The starting design is a nanobody directed at an L,D-transpeptidase from Gammaproteobacteria.

Target: MNSIHKIFLSSIILILSSCASNGSFFTSGDPDGDGITKGHGYYVKQRTATGNKVFIFDPRHRSWAAYNENGRLVNTGKGSGGKNWCADIGRSCKTKEGTYQVVREGSAECKSGKYPIKTNGGAPMPYCMHFGHEGYAIHASKDVPDDRNASHGCVRVTLKSAKWLNHDFIDVGTTVIIHPYE

Starting design: QVQLQQSGGGLVQAGGSLRLSCAASGRTSSSFKMGWFRQAPGKEREFVGGIRLDKRKTTYADSVRGRFTISRDDAKATVYLQMNSLKPEDTAVYYCATWVLTESRGQLIIEYIWGQGTQVTVSS

Predicted complex (target, then binder):
Amino acid sequence: MNSIHKIFLSSIILILSSCASNGSFFTSGDPDGDGITKGHGYYVKQRTATGNKVFIFDPRHRSWAAYNENGRLVNTGKGSGGKNWCADIGRSCKTKEGTYQVVREGSAECKSGKYPIKTNGGAPMPYCMHFGHEGYAIHASKDVPDDRNASHGCVRVTLKSAKWLNHDFIDVGTTVIIHPYE
Amino acid sequence: QVQLQQSGGGLVQAGGSLRLSCAASGRTSSSFKMGWFRQAPGKEREFVGGIRLDKRKTTYADSVRGRFTISRDDAKATVYLQMNSLKPEDTAVYYCATWVLTESRGQLIIEYIWGQGTQVTVSS
């Protein structure tokens, strides 16, 4: 219990009242910008090193994890994948579980080639990172709900996360693992 | 199709140096990354280091960082692995690999192409 100490000294101590609480998951900063790193303690810290960076999306937890080429966990954040049901196309939009690879990246101006269906594409997908061969991408969105999967199949992440992923982590050839919904 | 021809390797005393070469031929324009892996007896193949061909950015496994250096000669389509301060635990078959972006039935896929392997033995 440390809040009493911080509260009483707030005239001076609260000038910079941000408090990072603990170690390993905060080394890459706060990728979601909310002071909480979703996925902290959920993902193992070390995977077998394969020489490939790995991005994992877990639709049950609605979070992602990033592992470097040496298999070390370097970041996590919130994410939102495909809906269980998409009324506009009358079927499931779940992001299909499996292992994929990133095949190309786009800039802040990246757009869907498919959505909206009415215009055969054009929906913004800032900092897109396309994976697999079904038109899936990881991209920035202003709508990344914590409690549901909300897309037509792409993995939505926050703008801060998408910038870090696109600029600093993901390369063509990065492995993308989509965990099962159940 | 891209083919990879490796050269170099052999027996060296601990503390010594070797340089491995990996020459790419064929349809190399679709290669975007080249790298080195190694496999010691009884162990799984492990990543050693890699270079992005479009950005010339290098990455190394922790066990070799500071001792191994990857470089590239664009004119020869060749990537080198300079191995310094070699240790007995560096003994392995070394494979180069390249990542090739190919188009199949209107889809982009990534294919790994491997070199034939070369033995490196570091005696104590």

Numbering runs sequentially along each chain, without an antibody scheme. Target residues are always marked as such, and all others are the binder's. Every structure and effect here comes from computation, with no experimental confirmation.

The nanobody uses its framework as well as its loops. Framework Phe37 and Phe47 rest against target Thr50 and Gly51, respectively, and Asp62 forms a salt bridge with target Arg72. In CDR1, Phe32 lies on target Gly173, while Arg52 in CDR2 pairs with target Asp171. From CDR3, Gln107 meets target His133 and Ile110 meets target Gln101. Each variant is compared with the working design, the best so far.

## Variant 1

Q: What happens on changing tryptophan 99 to leucine and isoleucine 110 to valine, both in CDR3?

A: The pair is expected to enhance affinity. Like the tryptophan, Leu99 only grazes target Asn52. Val110 keeps the contact with target Gln101 and adds target Val103, while Leu101 settles on target Val172. Smaller side chains may let the loop sit closer, though neither swap can be credited alone. Both enter the working design.

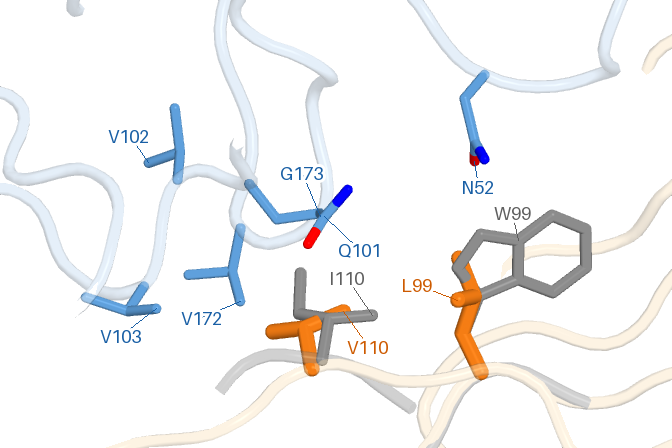
Tryptophan 99 to leucine and isoleucine 110 to valine, with old side chains gray, new ones orange and target residues, including Asn52, Gln101 and Val103, blue. The close-ups each come from a single predicted structure, whose polar contacts are dashed; a bond that most other predictions lack is treated as absent in the text.

## Variant 2

Q: How about arginine 52 to isoleucine, with leucine 108 to arginine in CDR3?

A: Together they are predicted to be harmless, with no clear gain. Ile52 gives up the salt bridge to target Asp171. Arg108 packs against target Val103 and Arg104 as leucine did, but trades a backbone hydrogen bond with target His133 for a bond to the backbone of target Val103. Gains and losses may cancel. Neither swap is kept.

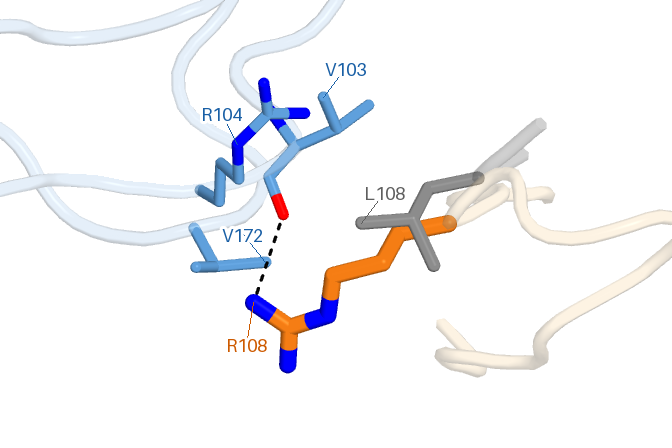
Leucine 108 to arginine, beside target Val103 and Arg104.

## Variant 3

Q: What follows from phenylalanine 32 to glycine and leucine 108 to tryptophan?

A: This is predicted to be severely damaging, and no reliable pose emerges. Glycine removes the ring that covered target Val172 and Gly173, while tryptophan may crowd target Val103 and Arg104. Either could be responsible, and both are dropped.

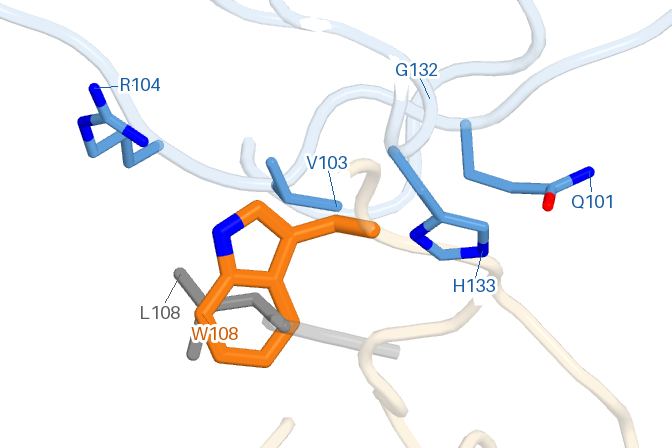
Leucine 108 to tryptophan, overlaid on the earlier pose near target Val103, Arg104 and His133.

## Variant 4

Q: How does lysine 33 to tyrosine in CDR1 fare alongside valine 110 to isoleucine?

A: The variant is expected to reduce affinity sharply and cannot be placed with confidence. Lys33 donated hydrogen bonds to target Asn52 and the backbone of target Gly51, which a rigid ring may not reproduce. Isoleucine adds bulk by target Gln101 and Val103, though the starting design accommodated it. Neither stays.

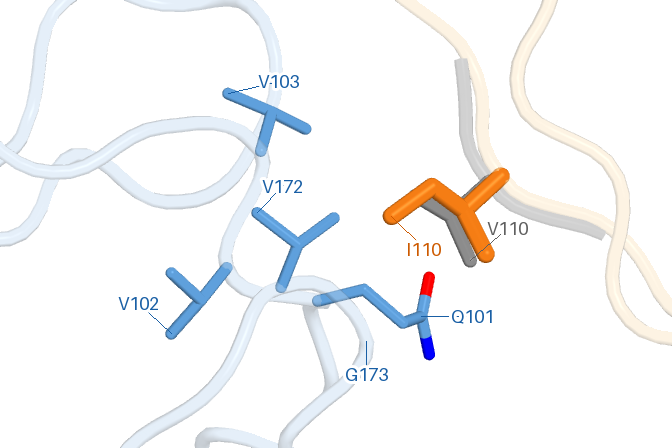
Valine 110 to isoleucine, overlaid on the earlier pose near target Gln101 and Val103.

## Variant 5

Q: What is the effect of lysine 33 to arginine?

A: It is predicted to weaken binding greatly. Arginine still bonds to target Asn52 but loses the backbone of target Gly51, and Phe32 leaves target Gly173. Positive charge alone seems insufficient, and lysine's compact tip probably fits better. Lysine remains.

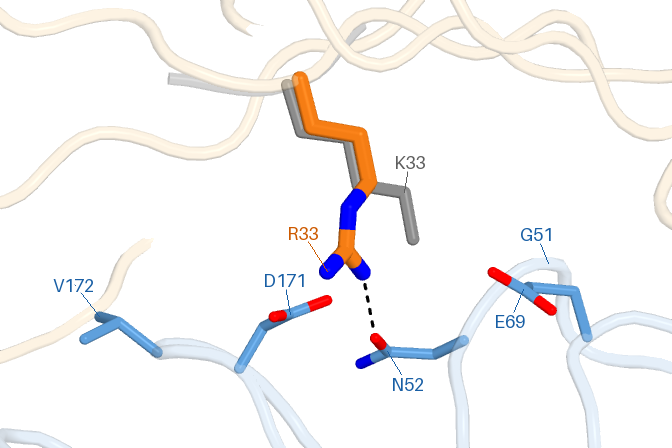
Lysine 33 to arginine, near target Gly51 and Asn52.

## Variant 6

Q: What does tyrosine 112 to phenylalanine do in CDR3?

A: The swap is predicted to be harmful and is discarded. Tyrosine formed a hydrogen bond with target Asn52, which phenylalanine merely brushes. The lost hydroxyl is the likely cause, suggesting that this position benefits from a polar group.

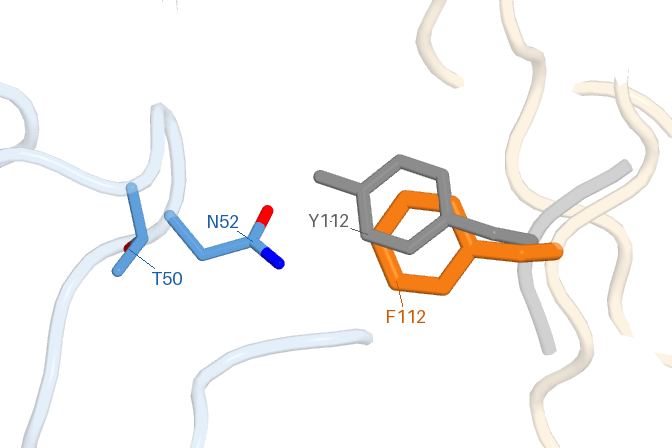
Tyrosine 112 to phenylalanine, near target Thr50 and Asn52.

## Variant 7

Q: What comes of isoleucine 109 to valine in CDR3?

A: Valine is predicted to be tolerated, leaving things about level. It gives up isoleucine's packing against target His133 and only skims target Val103, so that packing seems to contribute little. The working design keeps isoleucine.

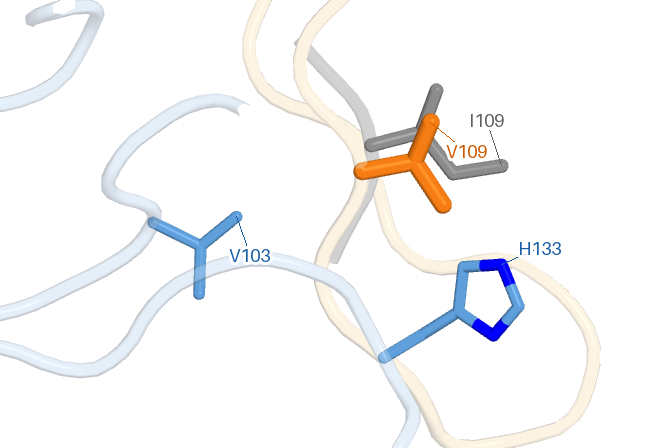
Isoleucine 109 to valine, near target Val103 and His133.

## Variant 8

Q: What about arginine 52 to alanine with leucine 108 to phenylalanine?

A: The combination is expected to reduce affinity. Ala52 loses the salt bridge to target Asp171. Phe108 retains target Val103 and the backbone bond to target His133 but loses target Arg104, and Leu101 leaves target Val172. Variant 2 lost the same bridge without a net cost, which casts suspicion on the ring without isolating it. Both swaps are set aside.

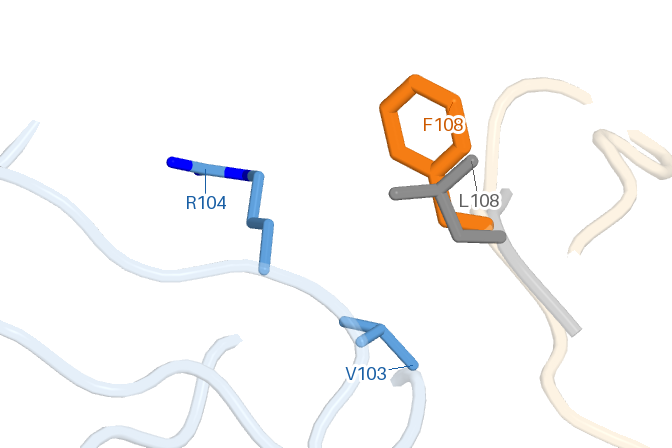
Leucine 108 to phenylalanine, beside target Val103 and Arg104.

## Variant 9

Q: How does lysine 33 to threonine turn out?

A: It is predicted to be very harmful, leaving no dependable pose. Threonine is polar but uncharged, and probably too short to make lysine's hydrogen bonds with target Gly51 and Asn52. It is not adopted.

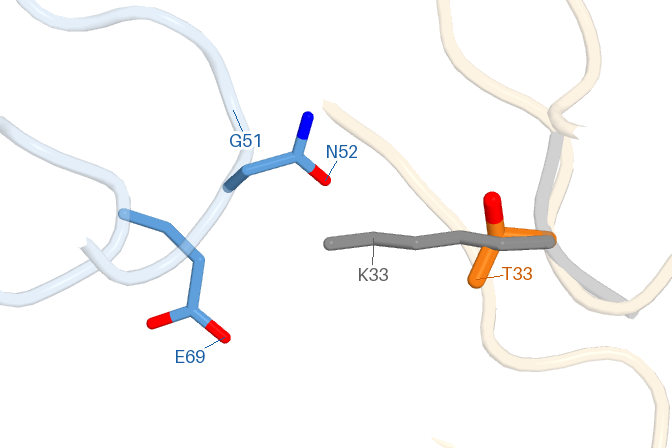
Lysine 33 to threonine, overlaid on the earlier pose near target Gly51 and Asn52.

## Variant 10

Q: What results from isoleucine 109 to asparagine?

A: Asparagine is predicted to weaken binding and is left behind. It replaces packing on target His133 with a hydrogen bond to that residue. Since valine was tolerated, the position seems to prefer a nonpolar, branched side chain, and the new bond may not repay the cost of taking an amide out of water.

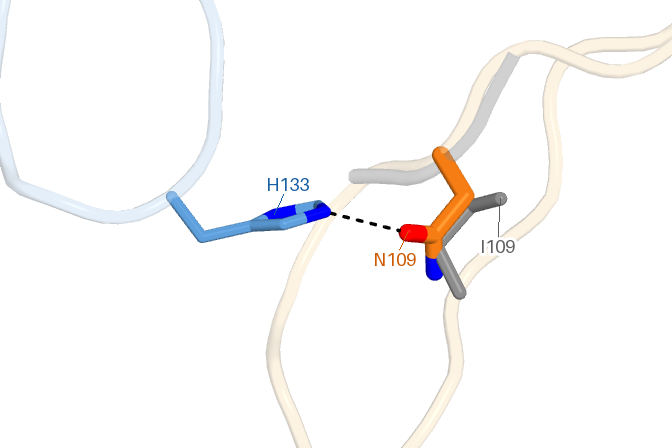
Isoleucine 109 to asparagine, beside target His133.

## Variant 11

Q: What happens with serine 31 to isoleucine in CDR1, plus valine 110 to isoleucine?

A: The pair is predicted to be highly damaging, with no trustworthy pose. Ser31 had no lasting target contact, whereas Val110 lay against target Gln101 and Val103. Ile110 also appeared in variant 4 and may crowd this spot, but a distorted CDR1 is possible too. Neither swap is retained.

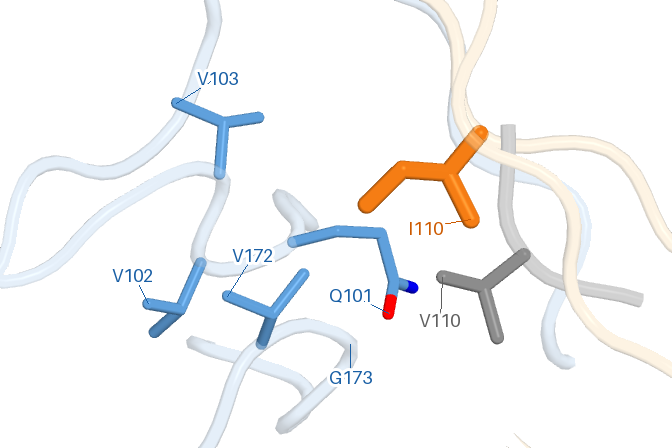
Valine 110 to isoleucine, near target Gln101 and Val103.

## Variant 12

Q: What does phenylalanine 32 to glutamate bring?

A: It is predicted to be tolerated, without clear benefit. Glutamate scarcely reaches target Val172, which the ring covered along with target Gly173. The pose shifts, and Lys33 exchanges its hydrogen bonds to target Gly51 and Asn52 for a salt bridge with target Asp171, perhaps offsetting the lost packing. The working design is unchanged.

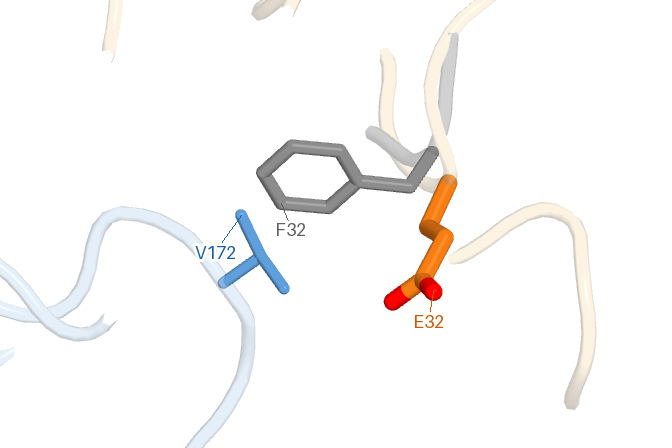
Phenylalanine 32 to glutamate, beside target Val172.

## Variant 13

Q: What about methionine 34 to threonine in CDR1?

A: Threonine is predicted to be helpful and joins the working design. Neither residue makes a steady contact with the target, so the contacts do not explain the gain. This position usually faces the nanobody's core and might influence how neighboring Lys33 is presented.

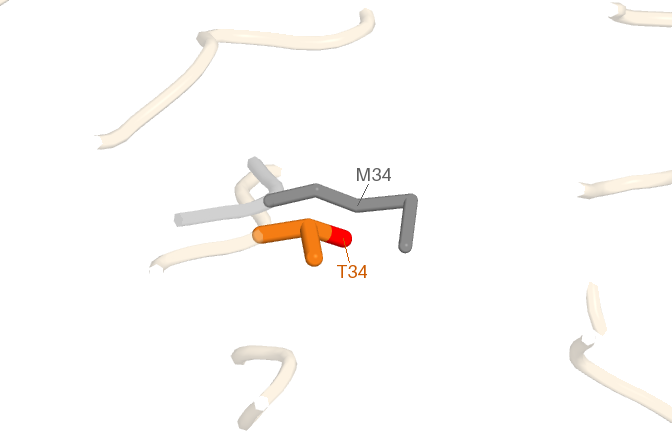
Methionine 34 to threonine, with no target residue near enough to draw.

## Variant 14

Q: How does lysine 33 to leucine fare?

A: This swap is expected to reduce affinity, so lysine stays. Leucine cannot hydrogen-bond through its side chain and only brushes target Gly51 and Asn52. The salt bridge from Arg52 to target Asp171 also disappears. The cost is milder than with arginine or threonine, for reasons the contacts leave unclear.

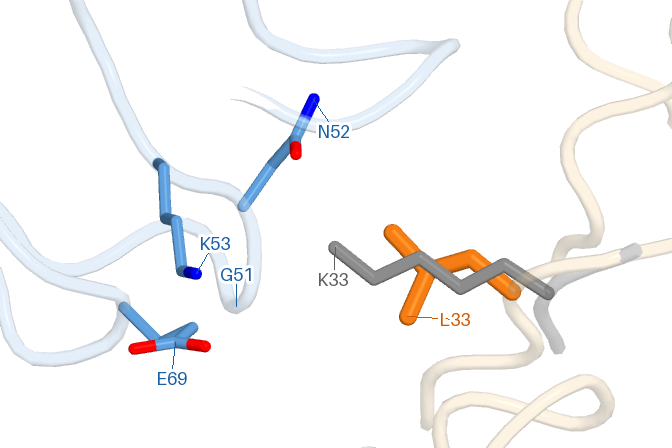
Lysine 33 to leucine, near target Gly51 and Asn52.

## Variant 15

Q: What follows from valine 110 to methionine?

A: Methionine is predicted to weaken binding markedly. It gains a backbone hydrogen bond to target Gln101 and packs on target Val172 instead of target Val103, but the pose shifts. Phe32 loses target Gly173, Leu101 loses target Val172, and Leu108 loses target Val103. The longer side chain appears to displace its neighbors, and valine is kept.

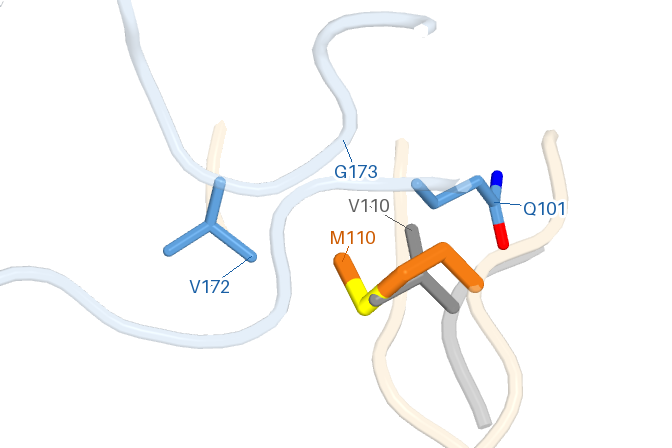
Valine 110 to methionine, near target Gln101, Val172 and Gly173.

## Variant 16

Q: What is the effect of tyrosine 112 to glutamine?

A: Glutamine is predicted to strengthen binding and is carried forward. The hydrogen bond to target Asn52 gives way to bonds with the backbone of target Gly23 and Phe26. The pose shifts, and Lys33, Phe37 and Leu99 all pack against target Phe26. A slimmer side chain that can still hydrogen-bond, unlike phenylalanine, plausibly makes room for this target loop and holds it.

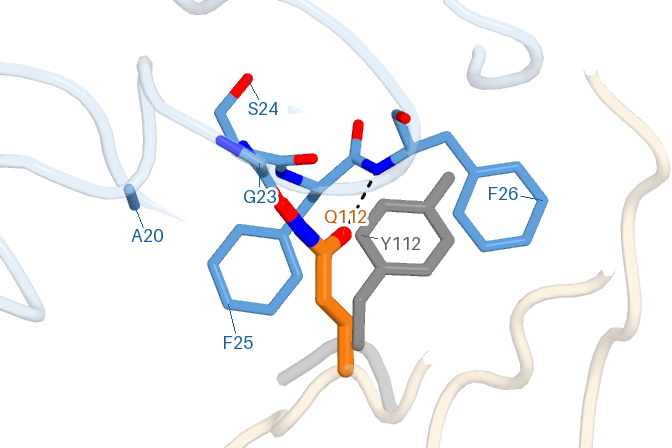
Tyrosine 112 to glutamine, beside target Gly23, Phe25 and Phe26.

## Variant 17

Q: What comes of phenylalanine 32 to leucine?

A: The swap is predicted to be advantageous and enters the working design. Leucine keeps the hydrophobic contact with target Val172 but gives up target Gly173, which Val110 now touches. Framework Trp114 also meets target Phe25. The smaller side chain may let the surfaces settle together, despite bringing Arg52 near the like charge of target Lys53.

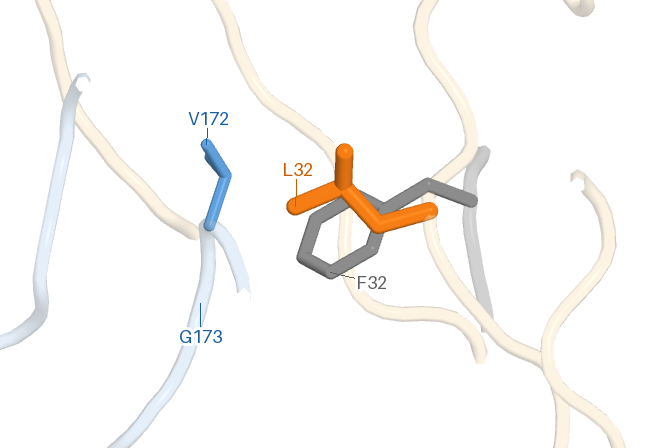
Phenylalanine 32 to leucine, near target Val172 and Gly173.

## Variant 18

Q: What does glycine 35 to alanine do in CDR1?

A: Alanine is predicted to be harmless but no real improvement. Its methyl group packs on target Phe26, which glycine hardly reached. Lys33 gains a salt bridge with target Glu69, while Phe47 trades target Thr50 for target Glu69. These added contacts bring no net gain, and glycine stays.

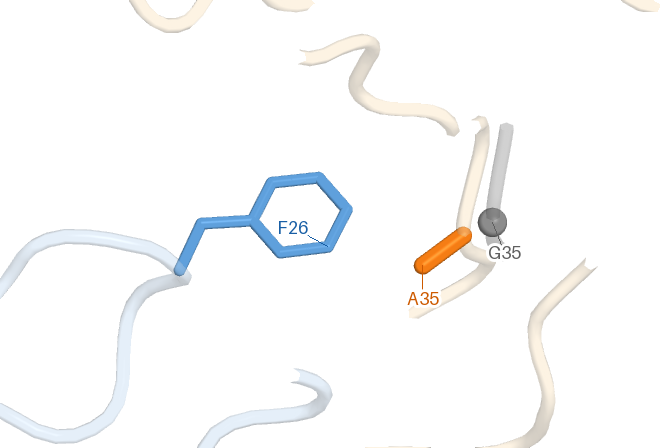
Glycine 35 to alanine, beside target Phe26.

## What the target wants

The best design overall is variant 17, carrying Leu32, Thr34, Leu99, Val110 and Gln112. It has a confidently modelled interface and is expected to enhance affinity greatly over the start.

Final design: QVQLQQSGGGLVQAGGSLRLSCAASGRTSSSLKTGWFRQAPGKEREFVGGIRLDKRKTTYADSVRGRFTISRDDAKATVYLQMNSLKPEDTAVYYCATLVLTESRGQLIVEQIWGQGTQVTVSS

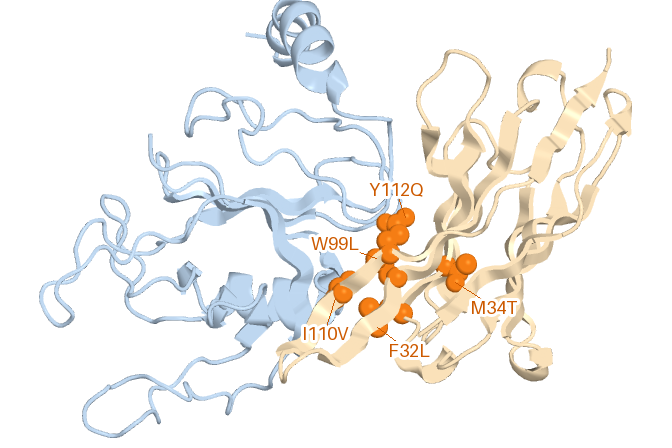
The final complex, with the target pale blue, the binder pale orange and the changed side chains as orange spheres.

The predictions favor lysine at 33, hydrogen-bonding to target Gly51 and Asn52, and glutamine at 112, bonding to the backbone of target Phe26. Around them, Phe37, Leu99 and Trp114 provide a hydrophobic surface for target Phe25 and Phe26, and Phe47 covers target Ala49 to Gly51. Along the target's Gln101 to Arg104 strand and Val172, modest aliphatic side chains are favored: leucine at 32, 101 and 108, and valine at 110. Position 109, by target His133, suits isoleucine or valine, and threonine is preferred to methionine at 34. The salt bridges from Arg52 to target Asp171 and from Asp62 to target Arg72 persist, though neither is tested alone.

The predictions argue against replacing Lys33, even with arginine, and against methionine at 110, asparagine at 109 and phenylalanine at 112. Aromatic rings at 108 and a return to isoleucine at 110 also look risky, although that evidence comes only from paired swaps.